User: The target is a bacterial UPF0175 family protein: MPLKKIELSFPSEVLEMLATTYQDNADVIKEAAVLELYREGKISSGKAAEMLGMDRFEFIKYAGKKGIPFIRITPEELEEEVRLLEKI

The starting antibody Fv, numbered sequentially along its heavy (H:) and light (L:) chains, is: VH: QVQLVQSGAEVKKPGASVKLSCKASGFNISKNYISWVRQAPGQGLEWMGEILQHFDLDNYAQKFQGRVTITADTSTSTAYMELSSLRSEDTAVYYCARRQLRELFRLDDELDKNHFSWGQGTLVTVSS VL: DIQMTQSPSSLSASVGDKVTITCHASQGISNELAWYQQKPGKAPKPLIYAASSLESGVPSRFSGGGSGADYTLTISSLQPEDFATYYCQQLYISPRTFGQGTKVEIK

Expert: Every structure and binding outcome here is a computational prediction, not a measurement.

User: H:Leu101 rests against target Gly53. Should I expect H:L101S to leave binding intact, or change it?

Expert: Leave it intact, the predictions suggest. Serine hydrogen-bonds to the Gly53 backbone, perhaps making up for the lost packing. The starting design remains the reference for comparison.

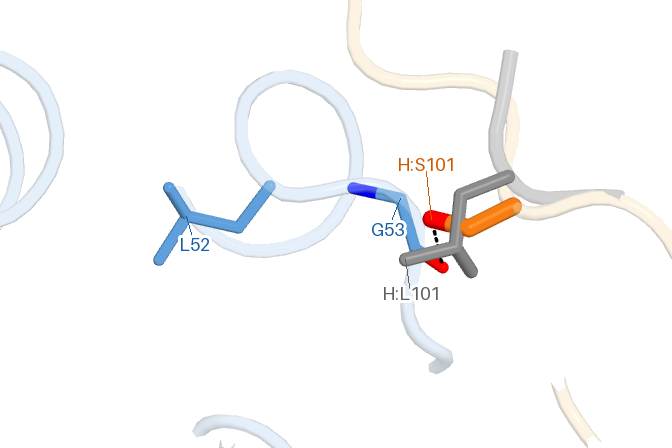
H:L101S near target Leu52 and Gly53, with the old side chain gray, the new one orange and target residues blue. Each close-up shows one of several predicted models, with close polar atoms joined by dashes; the text goes by what most predictions agree on, which may be fewer bonds.

User: H:Asn59 hydrogen-bonds to target Glu58 and Lys61, H:Glu103 touches Leu52 near Glu31, and H:Phe105 packs against Lys30 and Met51. Do H:N59R, H:E103P and H:F105L together reduce affinity?

Expert: Yes, predicted affinity falls sharply, so they are dropped. No reliable bound arrangement emerges. Proline could distort the loop and leucine offers less surface, but the three effects can't be separated.

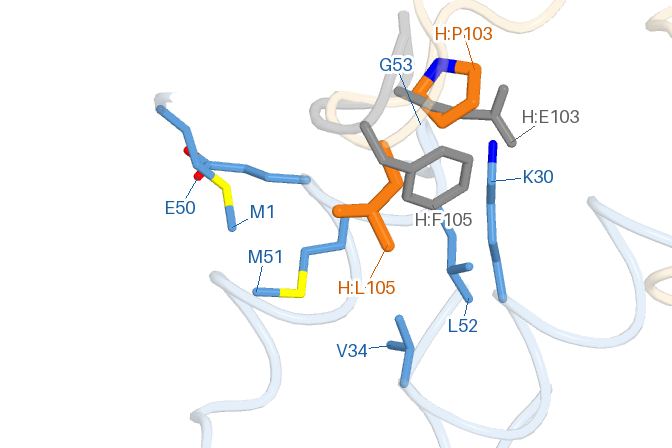
H:F105L and H:E103P with target Lys30, Val34, Met51 and Leu52.

User: H:Glu50 sits near target Glu58, another negative charge. Tell me if H:E50I compromises binding.

Expert: Yes, modelled binding is badly compromised, with no dependable pose, so glutamate stays. Removing a repulsion ought to help, and the contacts don't explain this. Glutamate may support the antibody's own structure.

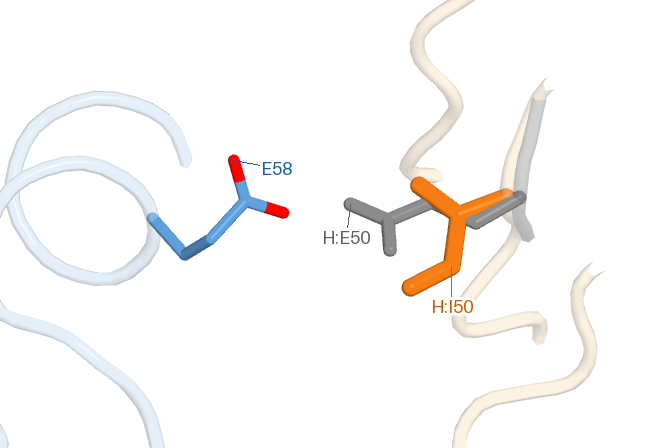
H:E50I beside target Glu58.

User: H:Leu107 touches target Leu3. Could you help me understand the effect of H:L107F on recognition?

Expert: Predicted recognition looks essentially the same. The ring reaches target Lys5 as well as Leu3, but the extra bulk apparently adds little. The reference is unchanged.

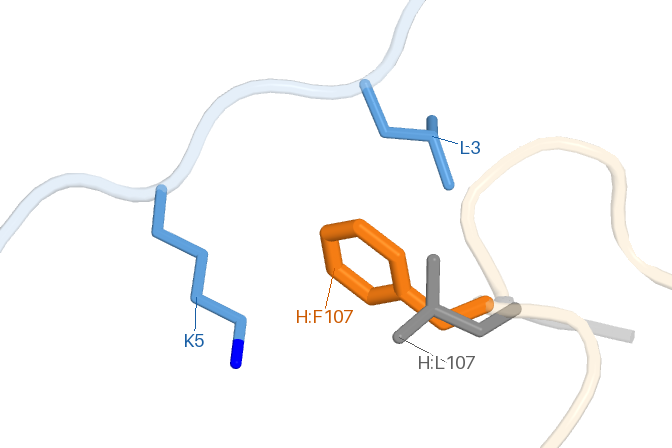
H:L107F with target Leu3 and Lys5.

User: With H:L107T at that same Leu3 contact, is binding tightened or loosened?

Expert: Tightened, by the look of the prediction, and this becomes the reference. Threonine still touches Leu3, so a compact side chain may suit this spot. Elsewhere, H:Asp56 gains a backbone hydrogen bond to target Lys65 and H:Leu57 reaches Met54, though both also appear in the first round without benefit.

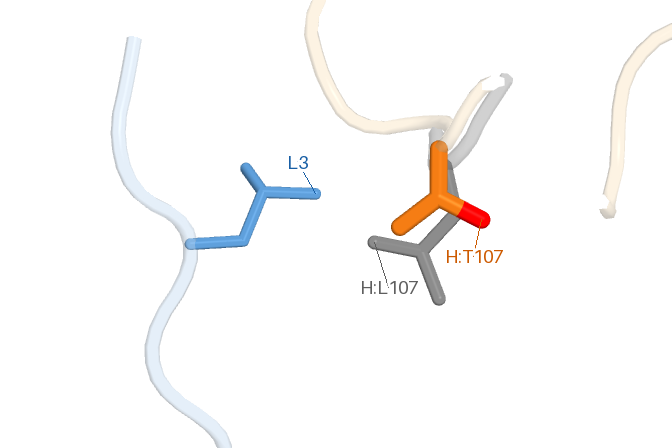
H:L107T against target Leu3.

User: H:Asp56 has a salt bridge to target Lys65 alongside that backbone bond. Should I expect H:D56L to change binding?

Expert: Yes, much for the worse in the model, which finds no convincing pose. Leucine cannot pair with lysine's charge, a likely reason. Aspartate is kept.

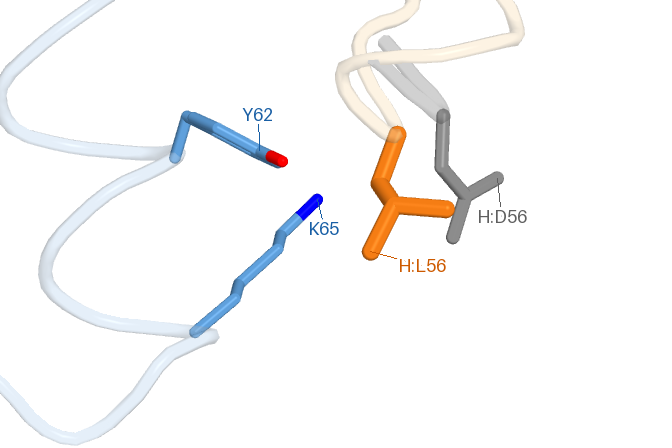
H:D56L near target Tyr62 and Lys65.

User: H:Leu101 touches target Gly53 and H:Thr107 touches Leu3, while H:Leu104 lies against Glu50 and Met51, bonding backbone to backbone with the latter. Do H:L101R, H:L104E and H:T107P reduce affinity?

Expert: No, they raise predicted affinity, and all three enter the reference. H:Arg101 keeps the Gly53 contact and hydrogen-bonds to the target's Leu52 backbone. H:Glu104 forms a salt bridge with Lys47 and backbone bonds with both Glu50 and Met51, despite nearing Glu50's negative charge. H:Pro107 still meets Leu3. Added polar anchoring and a stiffer loop could both contribute, but no single mutation can be credited.

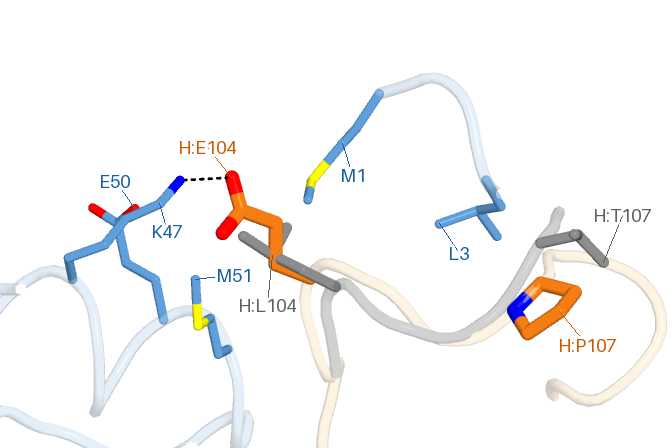
H:L104E and H:T107P with target Leu3, Lys47, Glu50 and Met51.

User: H:Asp56 pairs with target Lys65, H:Leu57 packs against Glu58 and Lys61, and L:Ser94 grazes Asp55. Tell me if H:D56S, H:L57F and L:S94D compromise binding.

Expert: Yes, severely in the prediction, and the set is discarded. Serine gives up both bonds to Lys65, while phenylalanine lies against target Met54, Glu58 and Tyr62. L:Asp94 brings negative charge close to Asp55 and Glu58. The lost salt bridge and added repulsion are both plausible causes.

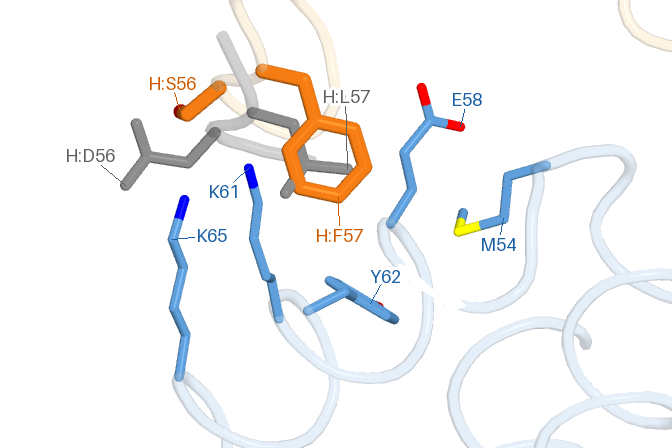
H:L57F and H:D56S with target Met54, Glu58, Tyr62 and Lys65.

User: H:Lys31 forms salt bridges with target Asp24 and Asp27, H:Phe55 contacts Glu31, Met54 and Tyr62, and H:Glu103 touches Met51 and Leu52. How do H:K31N, H:F55Y and H:E103I affect recognition?

Expert: Predicted recognition suffers greatly, so the reference stands. Asparagine offers only a hydrogen bond to Asp27, tyrosine keeps the ring's contacts, and isoleucine retains just Leu52. Losing the salt bridges is a natural suspect, though this round doesn't isolate it.

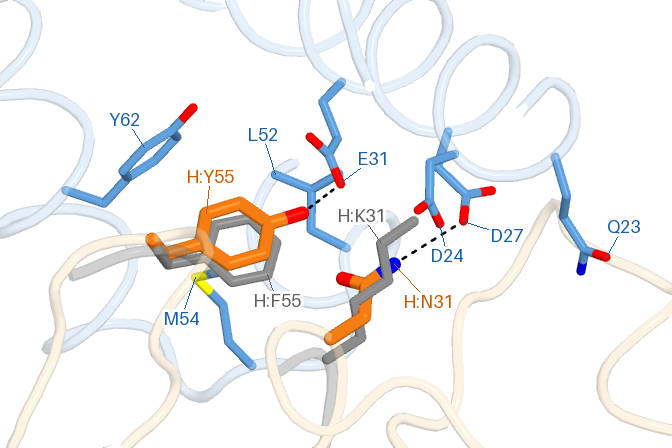
H:F55Y and H:K31N with target Asp24, Asp27, Glu31, Met54 and Tyr62.

User: With H:F55L alone, replacing that ring against target Glu31, Met54 and Tyr62, is binding tightened or loosened?

Expert: Loosened, according to the model, so phenylalanine stays. Leucine reaches only Tyr62 and probably cannot cover the patch as a broad ring does. New polar contacts elsewhere, including a salt bridge from H:Arg101 to target Glu31, don't make up the difference.

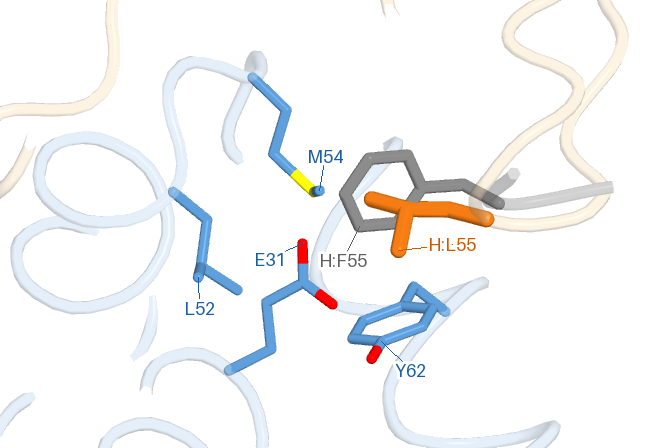
H:F55L with target Glu31, Met54 and Tyr62.

User: H:Asp58 only brushes target Lys61. Should I expect H:D58E to leave binding intact?

Expert: Yes, predicted binding is about the same, and the mutation isn't adopted. Glutamate hydrogen-bonds to Lys61 through its backbone, so side-chain length probably matters little.

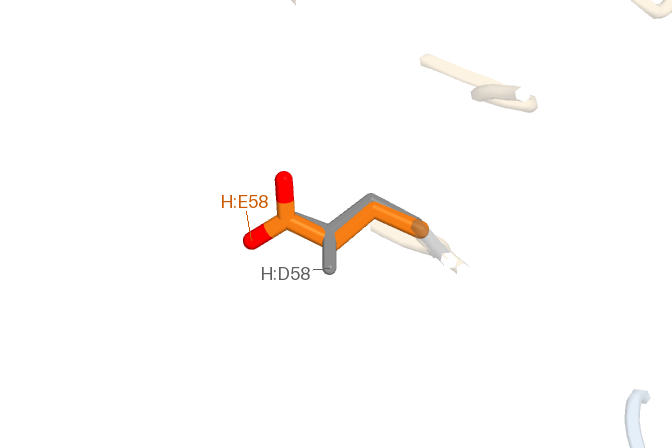
H:D58E in close-up.

User: H:Asn59 now has only marginal contact with target Glu58 and Lys61. Does H:N59H reduce affinity?

Expert: No, it leaves computed affinity much as it is. Histidine makes no lasting target contact, suggesting asparagine contributes little in this reference, which is retained.

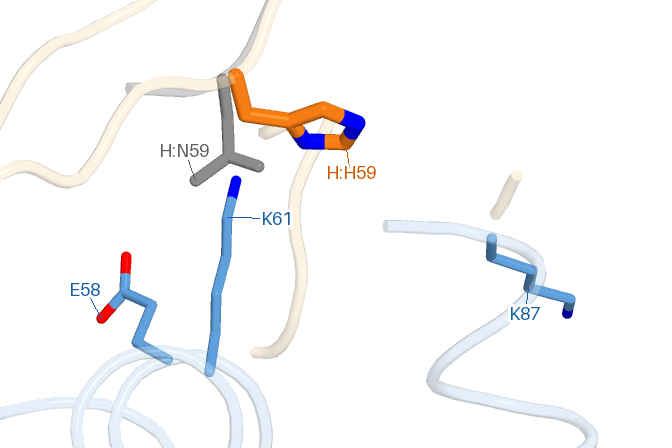
H:N59H near target Glu58 and Lys61.

User: H:Phe55 spans target Glu31, Met54 and Tyr62, L:Tyr92 skims Asp55, and L:Ile93 rests on Phe57. Tell me if H:F55I, L:Y92P and L:I93M compromise binding.

Expert: Yes, predicted binding is far weaker, and none is kept. Isoleucine loses Glu31, proline stays marginal at Asp55, and methionine lets go of Phe57. Reduced packing on both chains may be responsible, consistent with H:F55L, though proline could also reshape its loop.

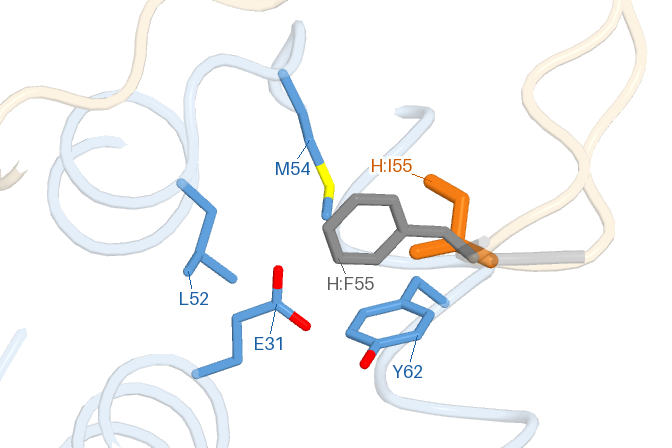
H:F55I with target Glu31, Met54 and Tyr62.

User: H:His54 hydrogen-bonds to target Glu31. What does H:H54Y do to recognition?

Expert: Recognition looks essentially the same in the model. Tyrosine preserves the bond and adds packing against Glu31, so either polar ring seems adequate. The reference keeps histidine.

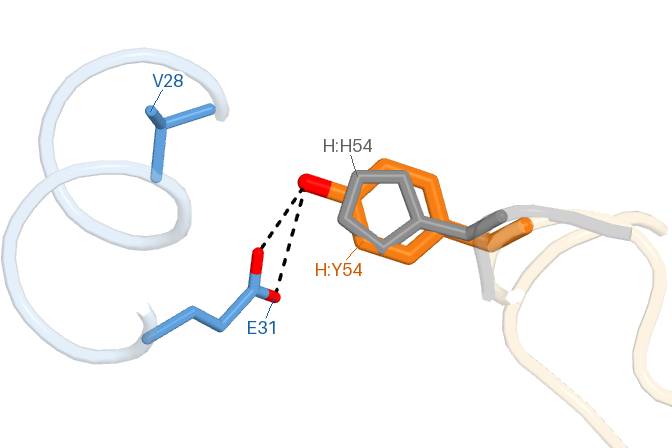
H:H54Y with target Val28 and Glu31.

User: H:Leu57 contacts target Glu58 and Lys61, H:Arg102 grazes Glu50 and Gly53, and H:Pro107 meets Leu3. With H:L57I, H:R102Y and H:P107S, is binding tightened or loosened?

Expert: Loosened, going by the prediction, so these are set aside. Isoleucine trades Lys61 for Met54, tyrosine remains peripheral, and serine scarcely reaches Leu3. H:Glu104 also loses its backbone bond with target Glu50. Poorer packing or a more flexible loop might contribute, but the cause isn't isolated.

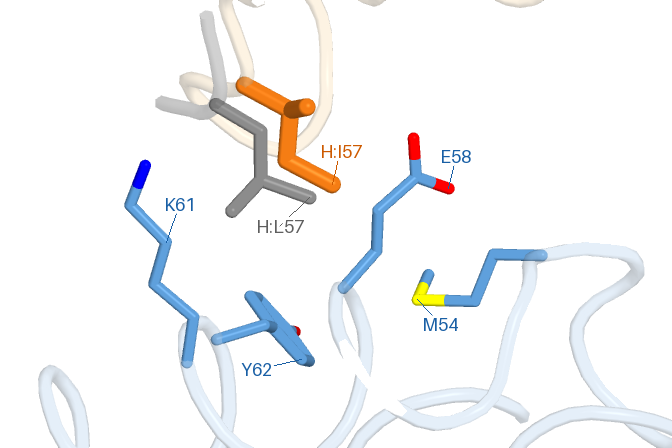
H:L57I with target Met54, Glu58, Lys61 and Tyr62.

User: H:Glu103 touches target Met51 and Leu52, whereas H:Leu111 and H:Asp112 have no stable target contacts. Should I expect H:E103D, H:L111Y and H:D112E to change binding?

Expert: Yes, for the better in the prediction, making this the reference. Aspartate touches only Leu52, and the other two still make no stable contact. H:Glu104 gains packing against target Glu50 and Met51 while losing its Glu50 backbone bond. That shift also accompanies the previous round's decline, so the contacts don't explain the gain. The loop's own shape may matter.

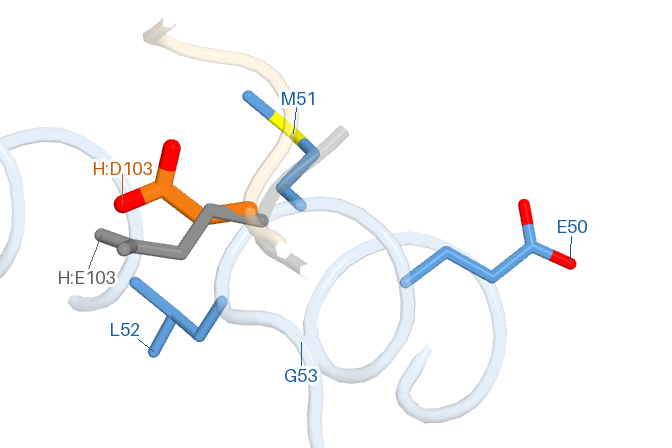
H:E103D with target Glu50, Met51, Leu52 and Gly53.

User: Which design is best overall?

Expert: This latest reference, predicted to bind far better than the start, with a confidently modelled interface. It carries H:L101R, H:E103D, H:L104E, H:L107P, H:L111Y and H:D112E, all in the third heavy-chain binding loop.

Its sequence is: VH: QVQLVQSGAEVKKPGASVKLSCKASGFNISKNYISWVRQAPGQGLEWMGEILQHFDLDNYAQKFQGRVTITADTSTSTAYMELSSLRSEDTAVYYCARRQRRDEFRPDDEYEKNHFSWGQGTLVTVSS VL: DIQMTQSPSSLSASVGDKVTITCHASQGISNELAWYQQKPGKAPKPLIYAASSLESGVPSRFSGGGSGADYTLTISSLQPEDFATYYCQQLYISPRTFGQGTKVEIK

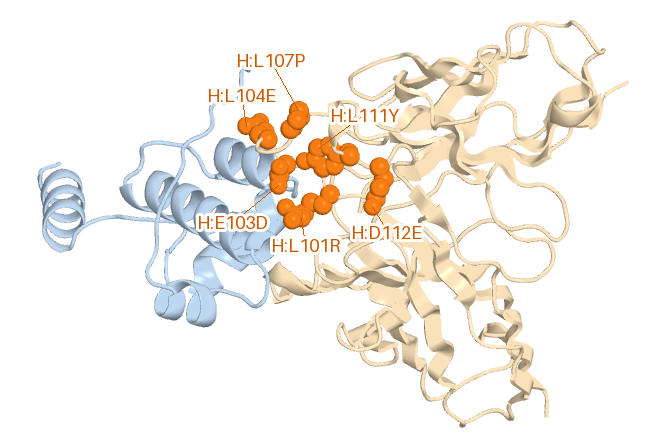
The final complex, with the target pale blue, the binder pale orange and side chains differing from the start as orange spheres.

User: What does this target want from a binder?

Expert: The predictions favor matched charges around well-packed nonpolar side chains. H:Lys31 supplies positive charge to target Asp24 and Asp27, H:Arg106 to Asp27, and L:Arg96 to Asp55 and Glu58. Acidic H:Asp56 and H:Glu104 meet target Lys65 and Lys47.

For packing, they favor phenylalanine at H:55 over target Met54 and Tyr62, with H:Leu57 alongside, H:Phe105 against Lys30, Val34 and Met51, and L:Ile93 against Phe57. A compact threonine or proline at H:107 suits Leu3, while H:Arg101 and H:Glu104 bond to the target's backbone at Leu52 and Met51. H:54, H:58 and H:59 each tolerate the single substitution tried.

Single mutations argue against leucine at H:55 or H:56, and against isoleucine at H:50 despite the apparent charge clash it removes. Combined mutations suggest, less firmly, avoiding loss of the positive charge at H:31 or an added acid at L:94.